# Substitutions in a minibinder against MlpB

The starting design was a helical minibinder of 65 residues, modelled with its first two helices lying against MlpB from Weeksellaceae, at a site made largely of loops. All structures and binding outcomes described here were computational predictions, and none came from an assay.

Target sequence: MDTVWTLVCCRTGHTTQIGELVPSDEVCMVNDAYIDKKQFEVKFDGKTYYGCCEMCKERIPKDATVRMAIDPYSHKQVDKANAVIAVTGNNGEVSYFENKENYAKYVKKQ

Starting design: STTLEKALTRIVYNMVKEGAHMSDAYEVMKSFQEHNDASPEEQKRLEDLFYKLYKEAKADVAAAG

Here is the predicted structure of the unmutated complex.
Amino acid sequence: MDTVWTLVCCRTGHTTQIGELVPSDEVCMVNDAYIDKKQFEVKFDGKTYYGCCEMCKERIPKDATVRMAIDPYSHKQVDKANAVIAVTGNNGEVSYFENKENYAKYVKKQ
Amino acid sequence: STTLEKALTRIVYNMVKEGAHMSDAYEVMKSFQEHNDASPEEQKRLEDLFYKLYKEAKADVAAAG
Repeated sequence: MDTVWTLVCCRTGHTTQIGELVPSDEVCMVNDAYIDKKQFEVKFDGKTYYGCCEMCKERIPKDATVRMAIDPYSHKQVDKANAVIAVTGNNGEVSYFENKENYAKYVKKQ
Repeated sequence: STTLEKALTRIVYNMVKEGAHMSDAYEVMKSFQEHNDASPEEQKRLEDLFYKLYKEAKADVAAAG
């Protein structure tokens, strides 16, 4: 499965591996999922978040739990709008890091 | 599997874990397809996958207690 995808992904312009940084505007922050397309912007409280569907876009202003994450290296809270974002799990699951240093230390430990 | 199929997997499992009824999860899947410009062929694959995912997620949540 993964070997075949390498050839196809070259044509589509992406292969996302675990540990790779991803741009925040290609992430659904409600589902913590990388979707390698521009997601829809949601501005809230002077910050910018992203969602993959109408219900996700409506949820972001109403639910702080989808705007905040825990940095998996430091175990401290981080605002997804300010985070460094990487694919860290199956099916495009992303994690949110306070900074690139925490990201680099996390990836190194894996 | 494609990026949209992977994301749909996460969407469906998250919604089932939160107790969403199938009709609500289906509506999210349709909105997700639209927002990500899924082709007609991809829409059919995602819809077929949705029903499989929903059934599997319900079973997994029930097994976890």

On binder helix 1, Thr3 and Ala7 rested against target Ile35, and Lys6 and Thr9 against target Asn91. Ile11 and Asn14 met target Asn31, while Arg10 and Glu18 formed salt bridges with target Glu93 and Arg59, respectively. On helix 2, Val28, Phe32 and His35 covered target Met55, Cys52 and Phe40, and Ser31 and Asn36 supplied hydrogen bonds. Each step was made on the parent sequence, meaning the best design up to that point, and compared with it. Residues belong to the binder unless marked as the target's.

Step 1. Glu27Asp seemed to leave predicted affinity for the target about where it was. Glu27, on helix 2, only grazed target Met55, and aspartate did the same. Shortening the side chain while keeping its charge probably mattered little at so marginal a contact. The parent sequence was retained.

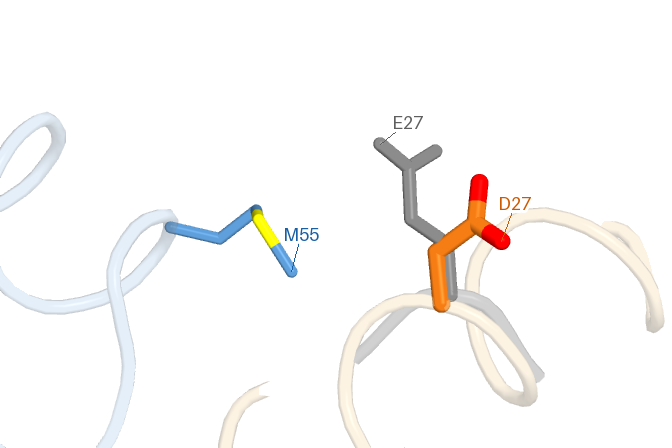
Glu27Asp beside target Met55, with the old side chain in gray, the new one in orange and the target in blue. The close-ups each come from a single predicted structure, whose polar contacts are dashed; the discussion ignores those that don't recur across predictions.

Step 2. The Thr3Val variant was predicted to gain affinity. Both residues lay against target Ile35 and Asp36 from the beginning of helix 1. Valine has nearly the shape of threonine, with a methyl in place of the hydroxyl, and may have made a better nonpolar partner for the target isoleucine. This variant became the parent sequence.

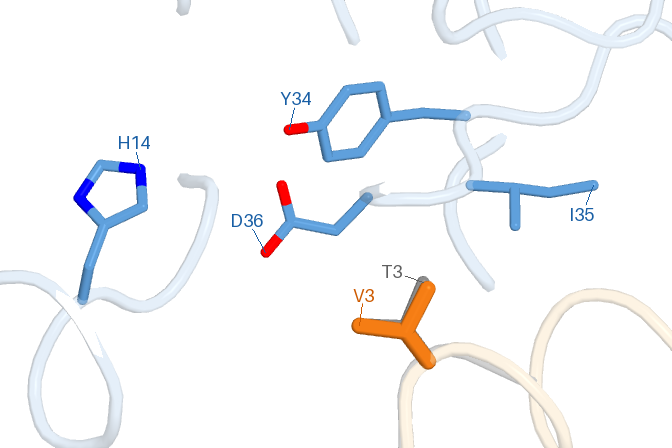
Thr3Val with target Tyr34, Ile35 and Asp36.

Step 3. Modelling of Val3Ser, Lys6Ile, Thr9Lys and His35Met together gave severely impaired binding. In the parent, Val3 touched target Ile35 and Asp36, and Lys6 and Thr9 touched target Asn91. His35 lay against target Gln39, Phe40 and Cys52 and hydrogen-bonded to the backbone of target Lys38. The variant could not be placed reliably on MlpB, and the loss could not be traced to any one substitution. All four were discarded.

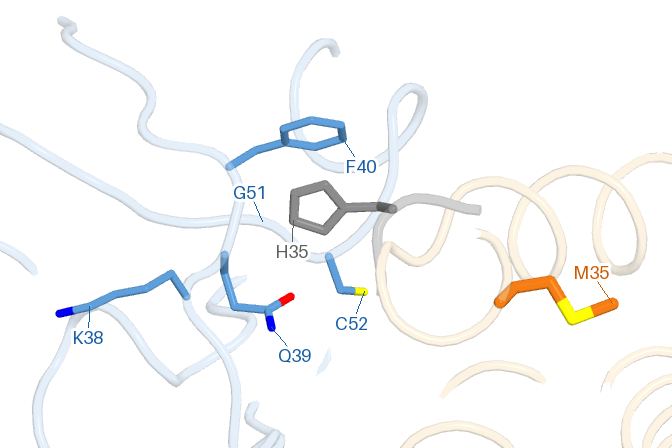
His35Met overlaid on the parent's pose, near target Lys38, Gln39, Phe40 and Cys52.

Step 4. The Ala7Val variant was expected to bind far more weakly than the parent sequence. Ala7 had sat against target Ile35 from helix 1, and with valine no dependable binding arrangement emerged. The likely explanation was crowding, since a space that suits a single methyl may not admit a branched side chain. Valine is also less favorable in a helix. Alanine stayed.

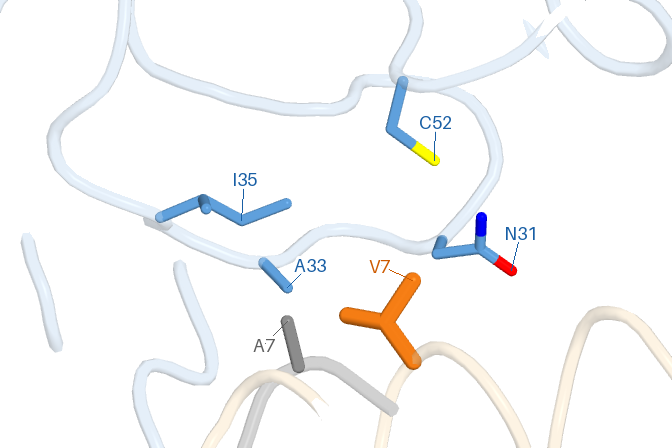
Ala7Val among target Asn31, Ala33, Ile35 and Cys52.

Step 5. Val3Phe, Thr9His, Asn14Ser and Asn36Glu together appeared to leave computed affinity much lower. Besides Val3 at target Ile35 and Thr9 at target Asn91, the set replaced two hydrogen-bonding residues: Asn14, which bonded to target Asn31, and Asn36, which bonded to target Lys37 and Gln39. The variant's position on the target was uncertain, and any of the four could have contributed. None was kept.

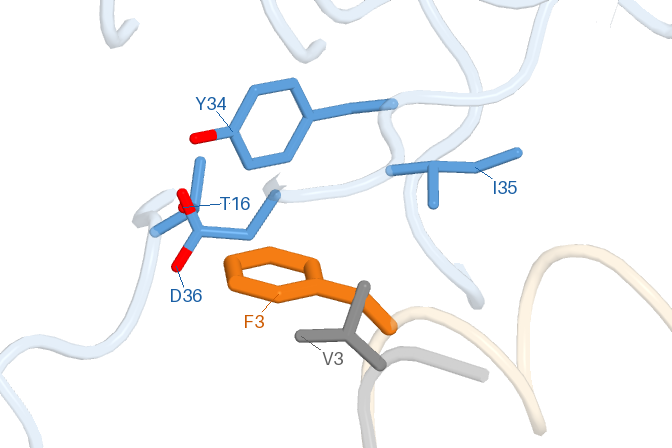
Val3Phe superimposed on the parent's pose, with target Tyr34, Ile35 and Asp36.

Step 6. The Asn36Met variant was predicted to lose a great deal of affinity. At the end of helix 2, Asn36 had made a backbone hydrogen bond to target Lys37 and another hydrogen bond to target Gln39. The methionine variant had no well-defined placement. Its longer, nonpolar side chain presumably could not stand in for the amide against this target loop, and it was dropped.

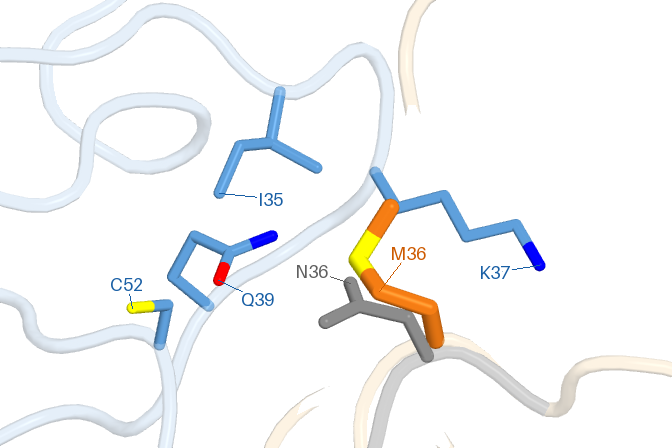
Asn36Met laid onto the parent's pose, beside target Lys37, Gln39 and Cys52.

Step 7. For Asn36Pro, the model gave greatly impaired binding. No trustworthy complex was obtained in place of the one with hydrogen bonds to target Lys37 and Gln39. Proline lacks both a side-chain amide and a backbone NH, so it may have removed polar contacts and distorted the end of the helix as well. The parent sequence stood.

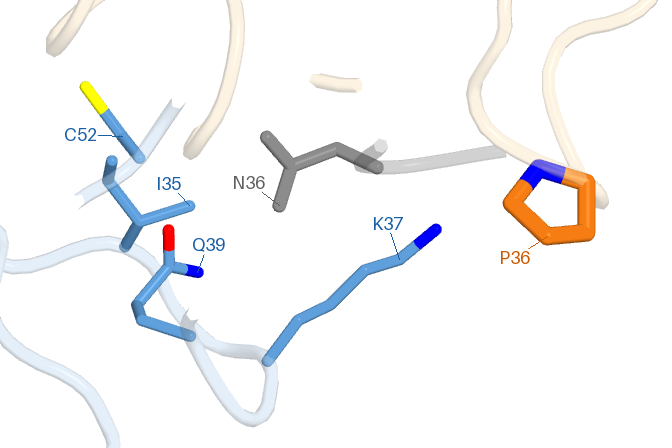
Asn36Pro overlaid on the parent's pose, with target Ile35, Lys37 and Gln39.

Step 8. The Glu18His variant was expected to bind more weakly than the parent sequence. Glu18, on helix 1, had formed a salt bridge with target Arg59, whereas histidine found no lasting contact. A shorter, mostly neutral side chain is a poor substitute for a carboxylate facing arginine, which probably accounted for the loss. Glutamate was retained.

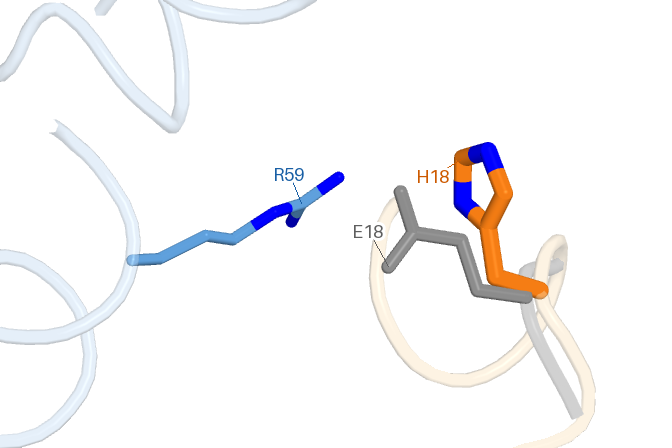
Glu18His and target Arg59.

Step 9. Glu34Lys seemed to leave modelled affinity essentially unchanged. Neither residue at this helix 2 position kept in contact with the target, which was probably why even a charge reversal was tolerated. The substitution was not adopted at this step.

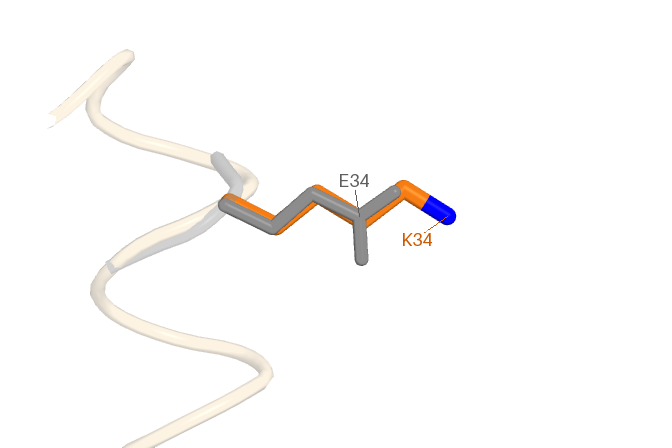
Glu34Lys, with no target residue near enough to be drawn.

Step 10. The variant carrying Arg10Lys, Ile11His, Glu27Gln and Val28Thr was predicted to lose affinity heavily. In the parent, Arg10 paired with target Glu93 and hydrogen-bonded to the backbone of target Asn31 and Asp32. Ile11 lay against target Asn31 and Cys52, and Val28 against target Met55, which Glu27 brushed. The variant could not be positioned with confidence. Making two nonpolar contact residues more polar may have hurt, but the individual effects were not separable. The set was rejected.

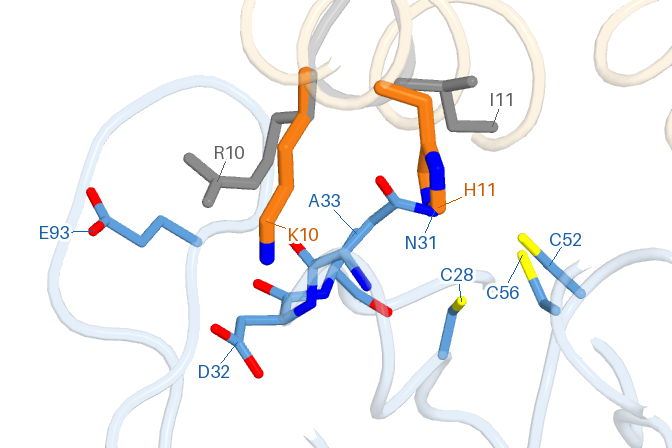
Arg10Lys and Ile11His superimposed on the parent's pose, near target Asn31, Asp32, Cys52 and Glu93.

Step 11. Modelling of Asn36Glu alone gave sharply impaired binding. Once again, replacing the residue that bonded to target Lys37 and Gln39 left no reliable complex. Glutamate can accept hydrogen bonds, but its side chain is longer, charged and normally unable to donate them, so polarity alone was apparently insufficient. This substitution could have been enough to explain step 5, although that did not clear the other three. Asparagine stayed.

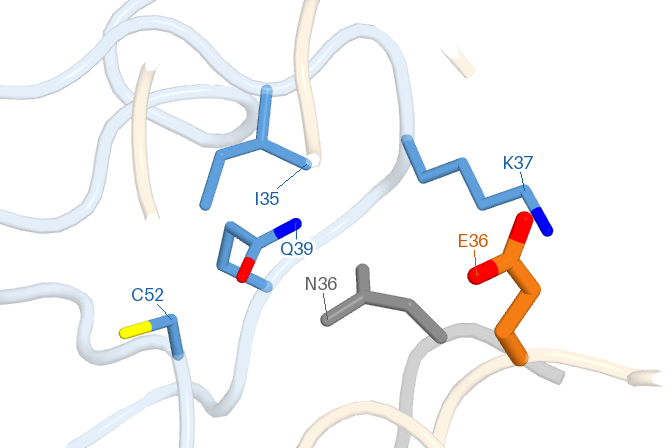
Asn36Glu laid onto the parent's pose, near target Lys37, Gln39 and Cys52.

Step 12. The Asn14Tyr variant was expected to bind much more weakly than the parent sequence. Asn14 had hydrogen-bonded to target Asn31 from helix 1, and the tyrosine variant found no convincing seat on MlpB. A bulky ring with a distant hydroxyl probably could not reproduce the close pairing of two small amides. It was not kept.

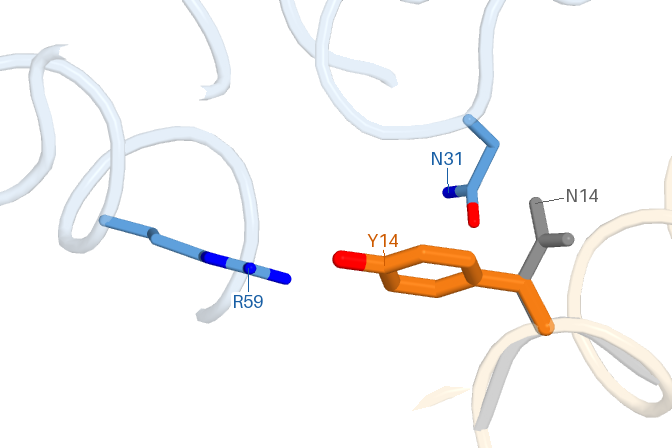
Asn14Tyr overlaid on the parent's pose, with target Asn31 and Arg59.

Step 13. Arg10Ile appeared to leave predicted affinity higher. This helix 1 position gave up its salt bridge with target Glu93 and its hydrogen bonds to the backbone of target Asn31 and Asp32. Isoleucine still touched target Ala33, Asn91 and Glu93, and also rested on target Asn31. Elsewhere, Asn14 gained a hydrogen bond to the backbone of target Asn31, and Phe32 reached target Ile35. A compact nonpolar residue may have let both helices settle better while avoiding the cost of stripping water from arginine. The variant became the parent sequence.

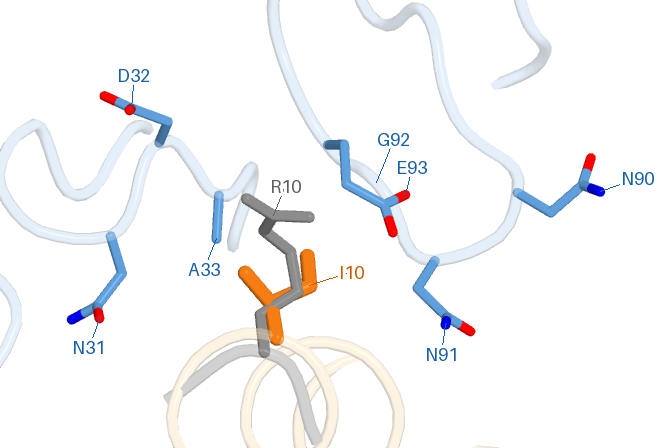
Arg10Ile among target Asn31, Asp32, Ala33, Asn91 and Glu93.

Step 14. The variant with Val3Ala, Lys6Arg, Ile10Arg and Asp37Gly was predicted to lose affinity. Positions 3 and 6 kept their partners, and loop position 37 still only skimmed target Lys37. Arg10 recovered its polar contacts, while those that Asn14 and Phe32 had just gained disappeared. This reversal of step 13 made the returning arginine a likely contributor, though the other substitutions may have shared the cost. The parent sequence was unchanged.

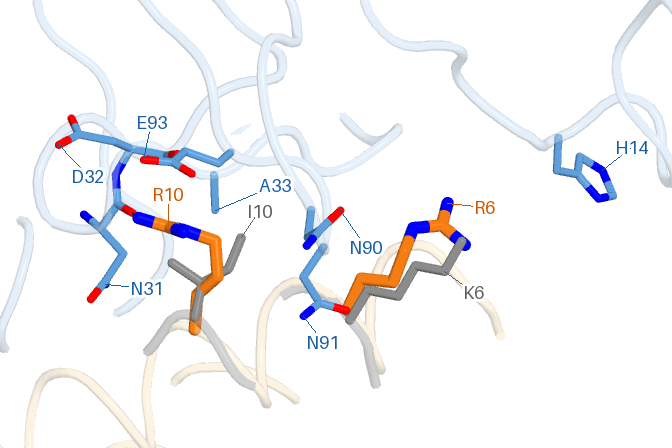
Ile10Arg and Lys6Arg with target Asn31, Asp32, Asn91 and Glu93.

Step 15. For His35Met alone, the model gave roughly unaltered binding. In this parent, His35 lay against target Phe40, Cys52, Cys53 and Glu54 and hydrogen-bonded to the last. Methionine lost that bond and the contact with target Cys52 but kept the rest. Asn36 gained a hydrogen bond to the backbone of target Cys52, while Ser31 lost touch with target Cys53. These changes along helix 2 may have balanced out, and the parent sequence stood.

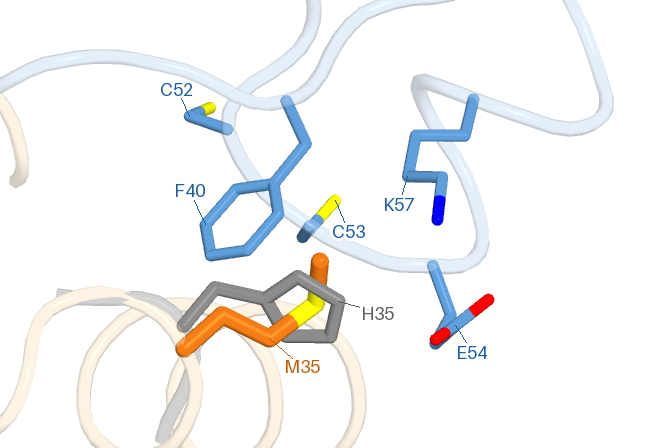
His35Met beside target Phe40, Cys52, Cys53 and Glu54.

Step 16. The variant combining Thr2Ser, Val3Thr, Lys17Glu and His35Asn was expected to bind about as tightly as the parent sequence. Positions 2 and 17 had no persistent target contact before or after. Thr3 stayed against target Ile35 and Asp36 and added a hydrogen bond to the latter, while Asn35 kept only target Phe40. Since valine had beaten threonine in step 2, the level result may have concealed opposing effects. The set was not carried forward.

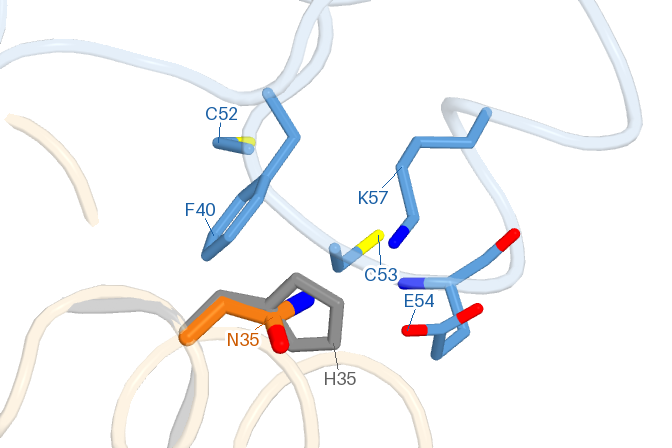
His35Asn with target Phe40, Cys52, Cys53 and Glu54.

Step 17. Tyr51Gly seemed to leave computed affinity much as it was. Position 51 lay on helix 3, where neither residue engaged MlpB steadily. Glycine generally destabilizes helices, so this outcome did not establish that the binder would fold equally well. Tyrosine was retained.

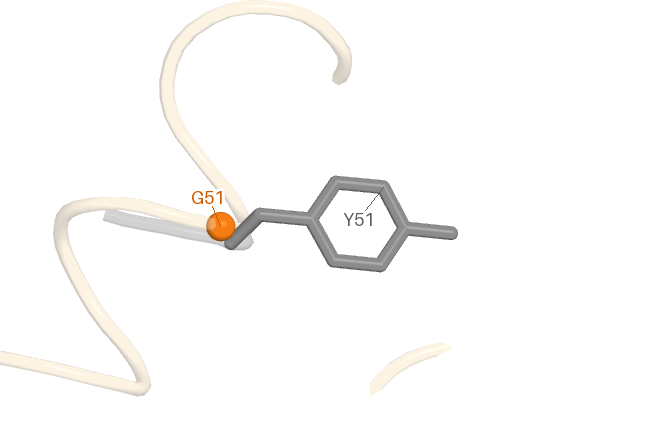
Tyr51Gly, with no target residue close enough to appear.

Step 18. The variant with Val3Ile, Lys6Arg, Ile10Val and Asp37Met was predicted to lose affinity. Ile3 still met target Ile35 and Asp36, and Arg6 still met target Asn91. The smaller Val10 no longer reached target Asn31, and Met37 lacked aspartate's faint contact with target Lys37. Looser packing or the loss of a negative charge near that lysine could have been responsible, but neither was tested alone. All four were dropped.

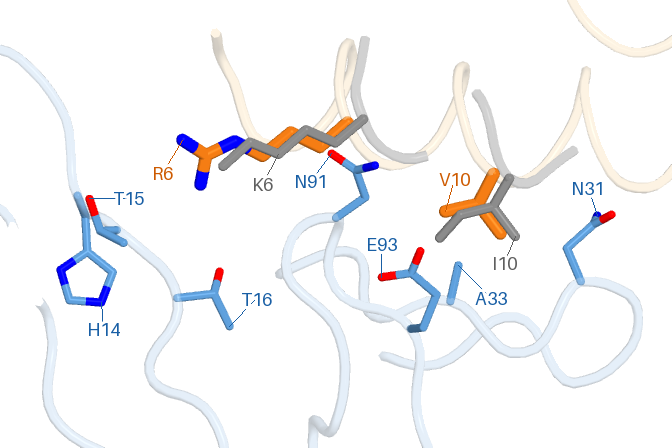
Ile10Val and Lys6Arg near target Asn31, Ala33, Asn91 and Glu93.

Step 19. Modelling of Lys17Arg, Gln33Ala, Glu34Lys and His35Met together gave improved binding. Position 17 on helix 1 and positions 33 and 34 on helix 2 made no sustained target contact in either design. Met35 lay against target Phe40, Cys53 and Glu54 without histidine's hydrogen bond, and Ser31 again lost target Cys53. The contacts did not explain the gain, and Glu34Lys and His35Met had each been neutral alone. Alanine's preference for helices may have helped, but the credit belonged to the set, which was carried forward whole.

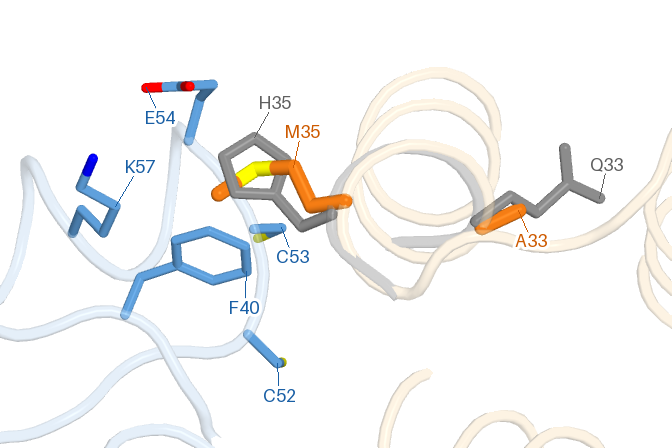
His35Met and Gln33Ala, with target Phe40, Cys53 and Glu54.

The step 19 variant was the best design overall, with predicted binding far better than at the start. It carried Thr3Val, Arg10Ile, Lys17Arg, Gln33Ala, Glu34Lys and His35Met. Its interface was modelled with confidence and included a salt bridge from Asp37 to target Lys37.

Final design: STVLEKALTIIVYNMVREGAHMSDAYEVMKSFAKMNDASPEEQKRLEDLFYKLYKEAKADVAAAG

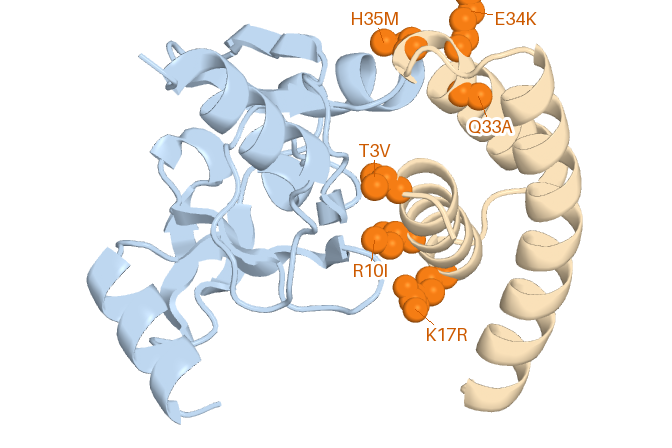
The final complex, with MlpB in pale blue, the binder in pale orange and the side chains that differ from the start as orange spheres.

On helix 1, the predictions favored compact nonpolar side chains: valine at position 3 and the small alanine at 7 against target Ile35, and isoleucine at 10 against target Asn31, Ala33, Asn91 and Glu93. They also favored keeping particular polar partners, namely Asn14 for target Asn31, Glu18 for target Arg59, and Asn36 for the target loop bearing Lys37 and Gln39. On helix 2, Val28 and Phe32 provided nonpolar contacts and Ser31 a hydrogen bond, though none was varied alone, and position 35 accepted histidine or methionine against target Phe40. The changes the predictions argued against were a branched residue at 7, a return to arginine at 10, a large ring at 14, loss of the acid at 18, and methionine, proline or glutamate at 36.